The target was the single-stranded DNA binding protein from Chaetoceros.

Target sequence: MNYTNFLIRVISQPERSIFNVNNEDIIYAEFIAKFYQYRNNAYTLCKIKVWGNLAYDVLRYYNKNDFLMVEGSLSTENSTFEKLDINTSINITASKIYPFALMKKTK

Starting binder: DNKELKRLEKMIDDDSKLQEVFEKLLEMVMDASEESEKMKEEQKRIMYEKFNSSSNDGKRNILYTLIEILKEQ

This is the structural model for those sequences.
Amino acid sequence: MNYTNFLIRVISQPERSIFNVNNEDIIYAEFIAKFYQYRNNAYTLCKIKVWGNLAYDVLRYYNKNDFLMVEGSLSTENSTFEKLDINTSINITASKIYPFALMKKTK
Amino acid sequence: DNKELKRLEKMIDDDSKLQEVFEKLLEMVMDASEESEKMKEEQKRIMYEKFNSSSNDGKRNILYTLIEILKEQ
């Protein structure tokens, strides 16, 4: 089992996406985030996928550059984000997201 | 203040100082945050829980993120 808890920063604006299953469209949210790894002295990029009511909260309340705490299941996949040139990504399917230190957006 | 932030950042390499650094950085972040006091208390509770359950490397990941937040102020 691969359950994770990360303090992350949002890198890309959260976007609505659609997953079709059994002729039903299921709306979810996804975005790119980063987290710091002290051992590597570097940030690691990951993709956050969010389903259900949590997806609507993400789309409504969170933006690029926000800091969040994300709890969920970790996986890997081969993907290409052409603008980001990512060949393999770490994915987190979020079960909980906590706002953290939400700042005034006039920075 | 930048001097205090730099002082705390230097302390992160010392395992015995991690708790002190965490408490000071977290309070600095909460003081800068424009959230309600009720929300700040909930955020602090969650952060203490995460910090206390983390390995020393995990604790340092948290501390460097708190520093990033403060540098963005």

Nothing here was measured at the bench; every structure and every outcome is a computed prediction.

The first mutant, D57E with I69T, was checked in silico and looked like a downgrade. In the starting binder, Ile69 on helix 4 lay against the target's Phe67 and Phe100, while Asp57 only grazed the target's Tyr38 and Arg39. The mutant could not be placed reliably. A small polar threonine probably suited those aromatic rings poorly, though the two mutations were not separated.

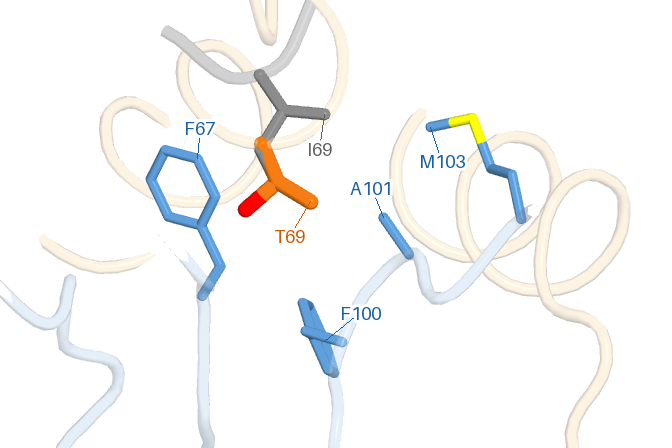
I69T beside target Phe67 and Phe100, with the old side chain in gray, the new one in orange and target residues in blue. Each close-up shows one of several predicted models, with close polar atoms joined by dashes; the text follows the consensus of the predictions, so the two can differ.

With V29I and I62M, the predicted grip on the target tightened greatly. On binder helix 2, Val29 had touched the target's Phe100; isoleucine, one carbon larger, kept that contact and reached the target's Met103. Binder position 62 went from no steady contact to brushing the target's Leu7, while the binder's Met47 left the target's Met69. Both mutations were carried forward as the current lead.

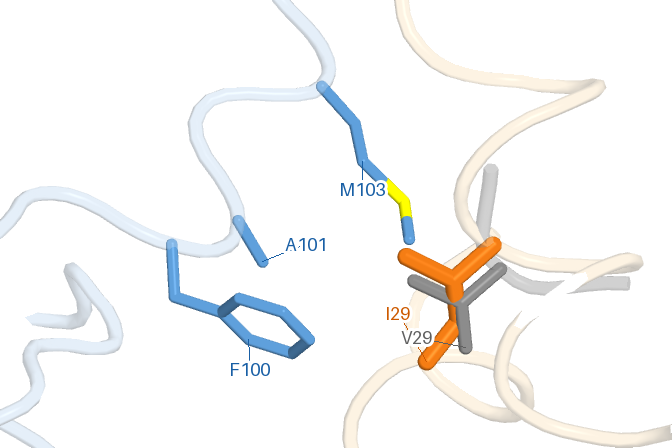
V29I with target Phe100, Ala101 and Met103.

The current lead was altered by I29Y and E35D, and its modelled grip loosened sharply. Tyr29 retained target Phe100 and traded target Met103 for a hydrogen bond to the target's Ala101 backbone. Asp35 lost the binder loop's faint touch on target Leu102. The binder's Leu26 and Met30 came off Phe100, perhaps displaced by the new ring, and its Glu68 lost a salt bridge to target Lys34.

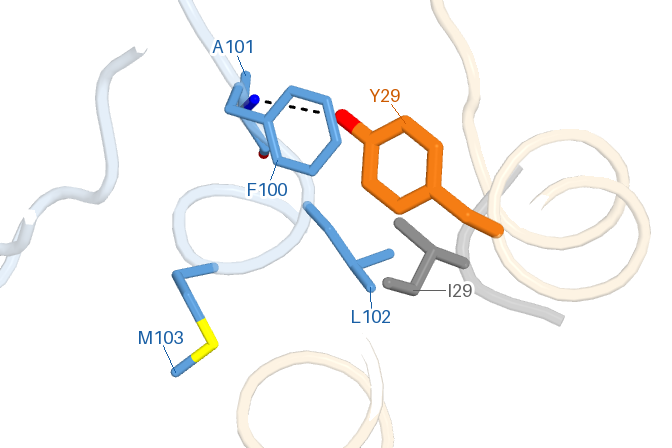
I29Y alongside target residues Phe100 to Met103.

Q43V was flagged for a large drop in predicted affinity. Gln43, on binder helix 3, had rested on target Phe100 and hydrogen-bonded to the backbone of target Pro99. Valine kept the packing but had no polar group for the bond. The binder's Leu26 and Met30 again left Phe100, suggesting that the glutamine helped hold this target strand in position.

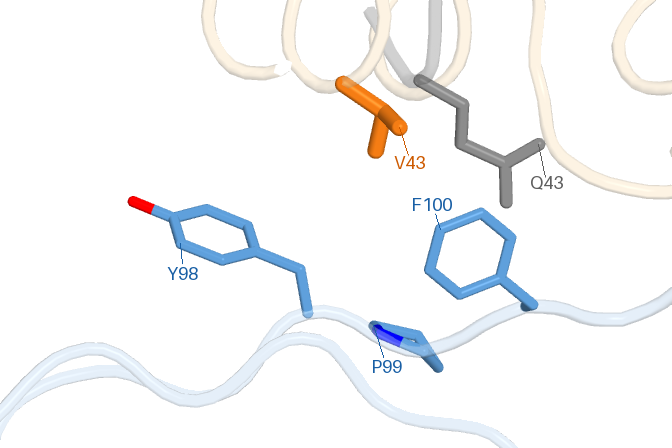
Q43V next to target Tyr98, Pro99 and Phe100.

By the model's reckoning, the mutant carrying D57W and E68F was a far weaker binder than the current lead. The binder's Asp57 had formed a salt bridge with target Arg39, and its Glu68 had paired with target Arg9 and Lys34 while hydrogen-bonding to target Tyr43. With both acids replaced by aromatics, no dependable pose emerged, plausibly because those basic residues had lost their partners.

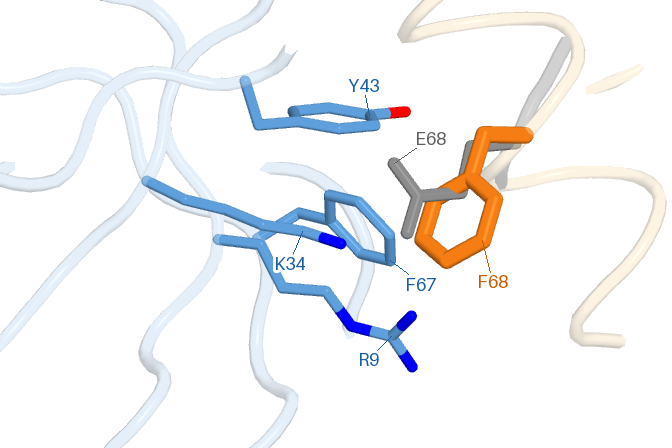
E68F laid onto the earlier design's pose, with target Arg9, Lys34, Tyr43 and Phe67.

Checked computationally, N61Y looked like a severe downgrade. The binder's Asn61 had hydrogen-bonded to the backbone of target Tyr36 and Tyr38 and nestled against target Gln37. The mutant found no convincing placement. A compact amide can both donate and accept hydrogen bonds close to a backbone, a job for which tyrosine was probably too large.

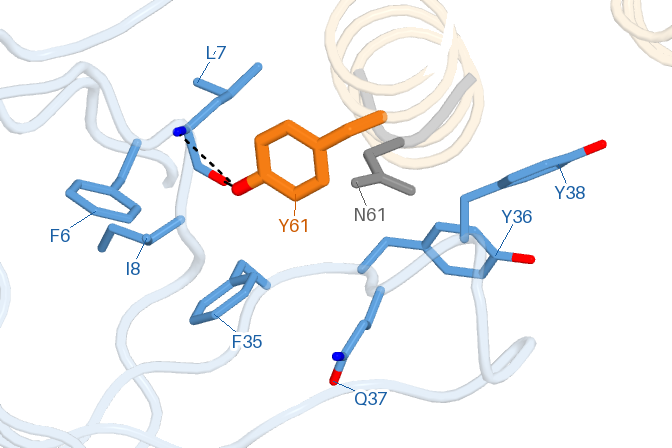
N61Y near target Phe35, Tyr36, Gln37 and Tyr38.

The computed grip of the mutant with E35D and D57W loosened greatly. Trp57 exchanged the salt bridge to target Arg39 for packing against that residue and its neighbour Tyr38, while Asp35 settled on target Leu102, which glutamate had only skimmed. Losing the charge pair may have mattered, but these contacts did not explain so large a fall.

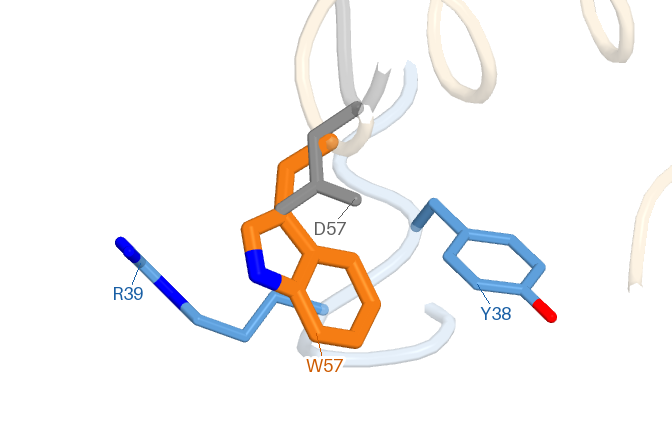
D57W with target Tyr38 and Arg39.

The binder was next altered by the reversion I29V, which loosened its predicted grip. Valine still met target Phe100 but no longer reached target Met103, and new contacts from binder residues 33 to 35 to target Leu102 did not compensate. Because the binder's Met62 stayed in place, this comparison showed that Ile29 contributed to the earlier gain in its own right.

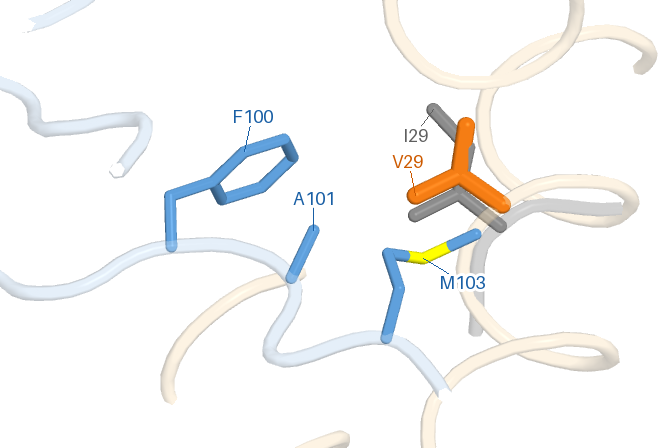
I29V beside target Phe100, Ala101 and Met103.

For E68D with I69T, predicted affinity came back far lower. Glu68 had bridged to target Arg9 and Lys34, and Ile69 had covered target Phe67, Phe100, Ala101 and Met103. The mutant had no trustworthy pose. Aspartate kept the charge with less reach, and threonine offered less nonpolar surface; either or both could have been responsible.

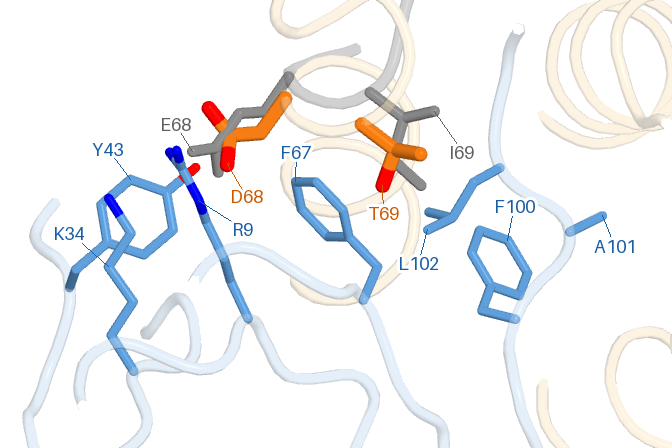
E68D and I69T with target Arg9, Lys34, Tyr43, Phe67 and Phe100.

The model rated Y64W about as good a binder as the current lead. Tryptophan lay against target Tyr36 and Tyr38 just as tyrosine had, and the binder's Ile12 picked up a contact with Tyr38. Either aromatic face seemed to serve here, and the mutation was not kept.

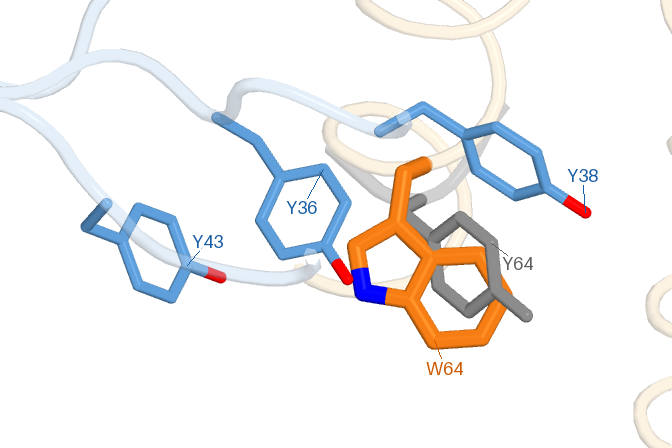
Y64W among target Tyr36, Tyr38 and Tyr43.

In silico, I29F with E72D looked like a downgrade. Phe29 kept target Phe100 and touched target Leu102 instead of Met103, but the binder's Leu26, Met30 and Leu66 all lost Phe100, echoing the disturbance seen with Tyr29. Asp72 preserved the salt bridge to target Arg9 without the packing that the longer glutamate had supplied, so both mutations may have cost something.

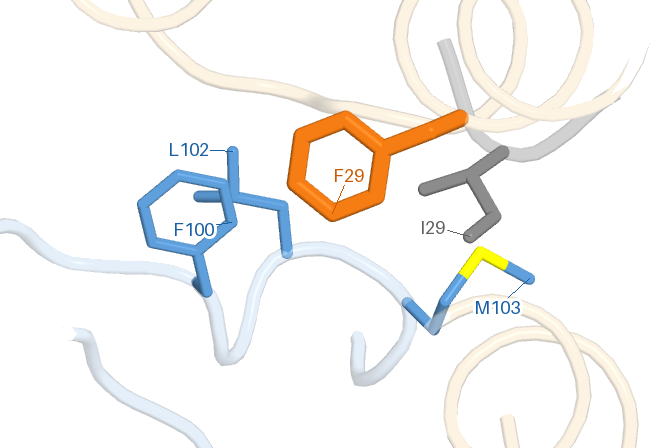
I29F with target Phe100, Leu102 and Met103.

With D57W and Y64F, the modelled grip neither tightened nor loosened appreciably, and the current lead stood. Phe64 kept the contacts with target Tyr36 and Tyr38, so the hydroxyl appeared dispensable. Trp57 again replaced the salt bridge with packing on target Tyr38 and Arg39. Its tolerance here cast suspicion on E35D in the earlier pairing, although that mutation was never tested alone.

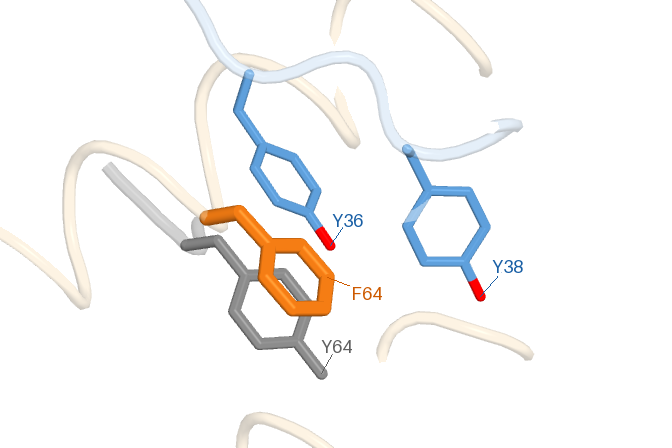
Y64F beside target Tyr36 and Tyr38.

Altering the binder by I29W greatly loosened its expected grip. Where isoleucine had fitted against target Phe100 and Met103, tryptophan left the complex without a credible arrangement. The simplest reading was that the site had too little room for an indole.

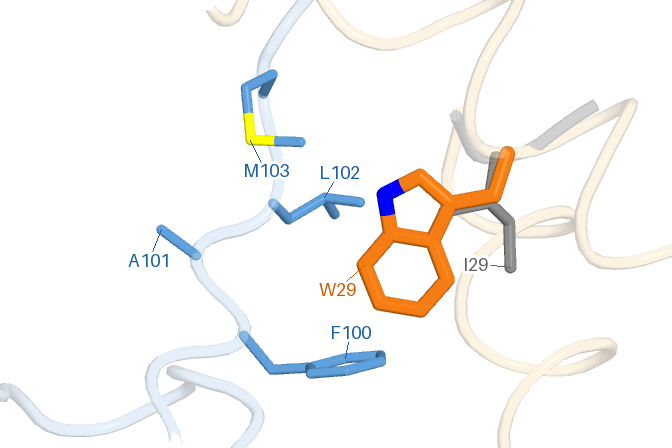
I29W alongside target residues Phe100 to Met103.

E35L with Q43Y registered a steep fall in computed affinity. Tyr43 kept a hydrogen bond to the target's Pro99 backbone and spread over target Pro99, Phe100 and Met103, while binder position 35 moved from target Leu102 to Met103. However, the binder's Leu26 and Met30 lost Phe100, and its Asn61 lost the bond to target Tyr36. The new contacts apparently came at the expense of more useful ones.

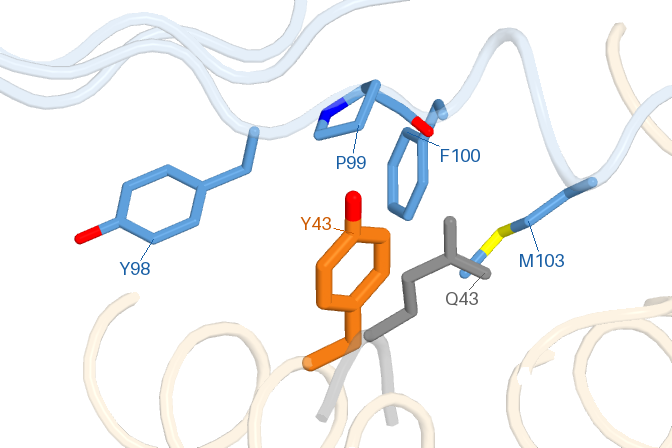
Q43Y with target Tyr98, Pro99, Phe100 and Met103.

As the model saw it, M30V with E68F made a much weaker binder than the current lead. Met30 had reached target Phe100, whereas the shorter valine only brushed target Leu102. Phe68 leaned on target Tyr43 but gave up the glutamate's salt bridges and hydrogen bond. The binder's Leu26 and Gln43 also stopped packing against Phe100, so both the polar and the nonpolar patch were disturbed.

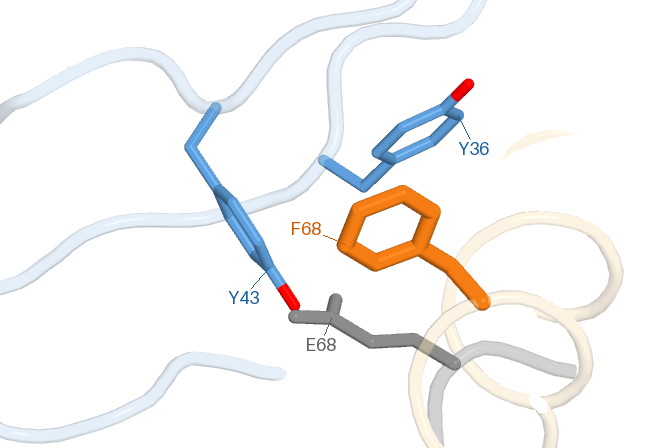
E68F with target Tyr36 and Tyr43, the old binder laid onto the new pose.

A computational check of E34M with E68K pointed to a downgrade. Lys68 put a positive charge where glutamate had paired with target Arg9 and Lys34, and lay against target Tyr36 instead. Met34, at a previously unengaged binder loop position, gained a backbone hydrogen bond to target Leu102 and contact with target Lys104. That may have cushioned the charge reversal, though the binder's Asp13 also lost its hydrogen bond to target Tyr38.

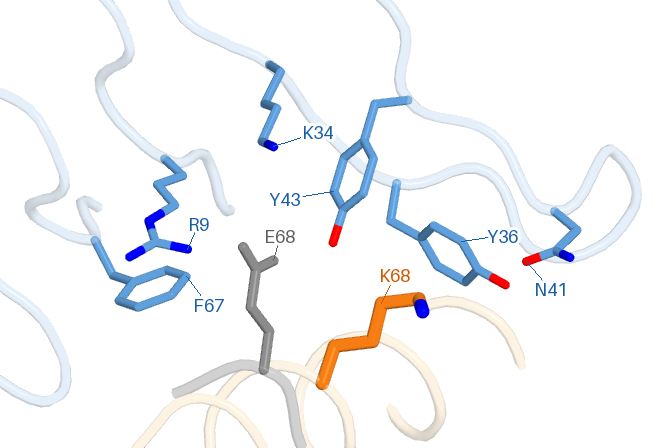
E68K among target Arg9, Lys34, Tyr36 and Tyr43.

The predicted grip of the mutant bearing N61R and I69L loosened. Arg61 lay along target Phe35 and Tyr36 without the backbone hydrogen bonds that asparagine had made. Leu69 retained target Phe67, Phe100 and Ala101 but lost Met103. Given N61Y, the missing bonds seemed the likelier cause, although the leucine could not be cleared.

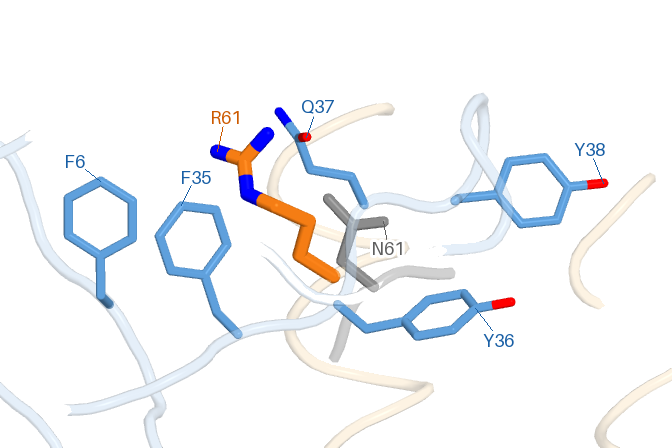
N61R near target Phe35, Tyr36, Gln37 and Tyr38.

The binder was altered by T65M, and its computed grip tightened. Thr65, on helix 4, had touched target Leu7 and Phe67. Methionine kept both and extended to the target's Ile8, Arg9, Phe35, Tyr36 and Tyr43, while the binder's Met47 regained target Met69. The long, flexible side chain seemed to fill space over the target's strands that threonine had left empty. This mutant became the current lead.

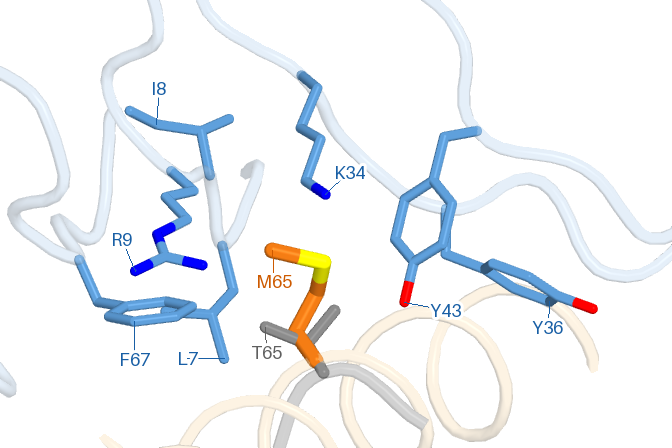
T65M with target Leu7, Ile8, Arg9, Tyr36, Tyr43 and Phe67.

On this new background, I29F alone was flagged as far lower in predicted affinity. Ile29 had contacted target Phe100 here, and phenylalanine added target Met103. Yet the binder's Leu26 and Met30 once more came away from Phe100, and its Met47 from target Met69. With no accompanying mutation, the loss could be assigned to the ring, which probably crowded out its neighbours.

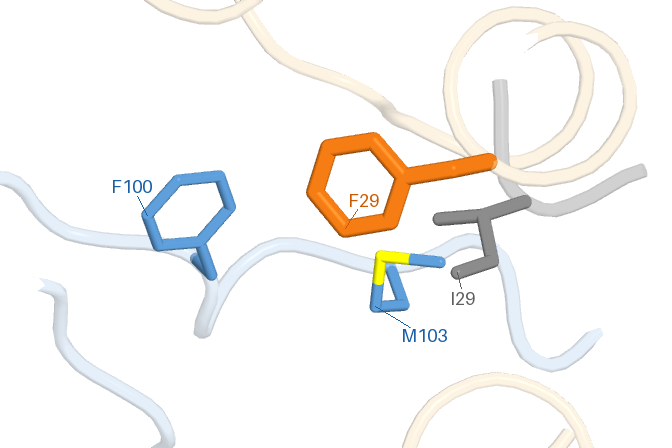
I29F beside target Phe100 and Met103.

The best design overall carried V29I, I62M and T65M. It had a confidently modelled interface and was predicted to bind far better than the starting binder.

Final binder: DNKELKRLEKMIDDDSKLQEVFEKLLEMIMDASEESEKMKEEQKRIMYEKFNSSSNDGKRNMLYMLIEILKEQ

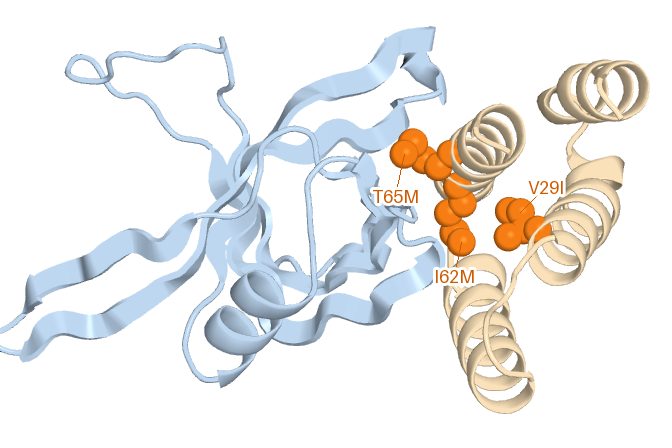
The whole final complex, with the target in pale blue, the binder in pale orange and the side chains changed by V29I, I62M and T65M as orange spheres.

Taken together, the predictions favored a binder that surrounded the target's Phe100 with Leu26, Ile29, Met30, Met47, Leu66 and Ile69. Size mattered at binder position 29, where isoleucine beat valine and every mutant with an aromatic ring did worse. At binder position 65 they favored a long, flexible, nonpolar side chain reaching across the target's strands, while position 64 accepted each aromatic tried against target Tyr36 and Tyr38.

Around that core, the predictions favored the binder's amides Gln43 and Asn61 for hydrogen bonding to the target backbone, and its Glu68 and Glu72 facing the basic patch at target Arg9 and Lys34. The case for those acids, as for Ile69, rested on contacts and paired mutations. The changes to avoid were replacing the amides, shortening the acids or removing their charge, and adding bulk that won new contacts while taking the binder's Leu26 and Met30 off the target's Phe100.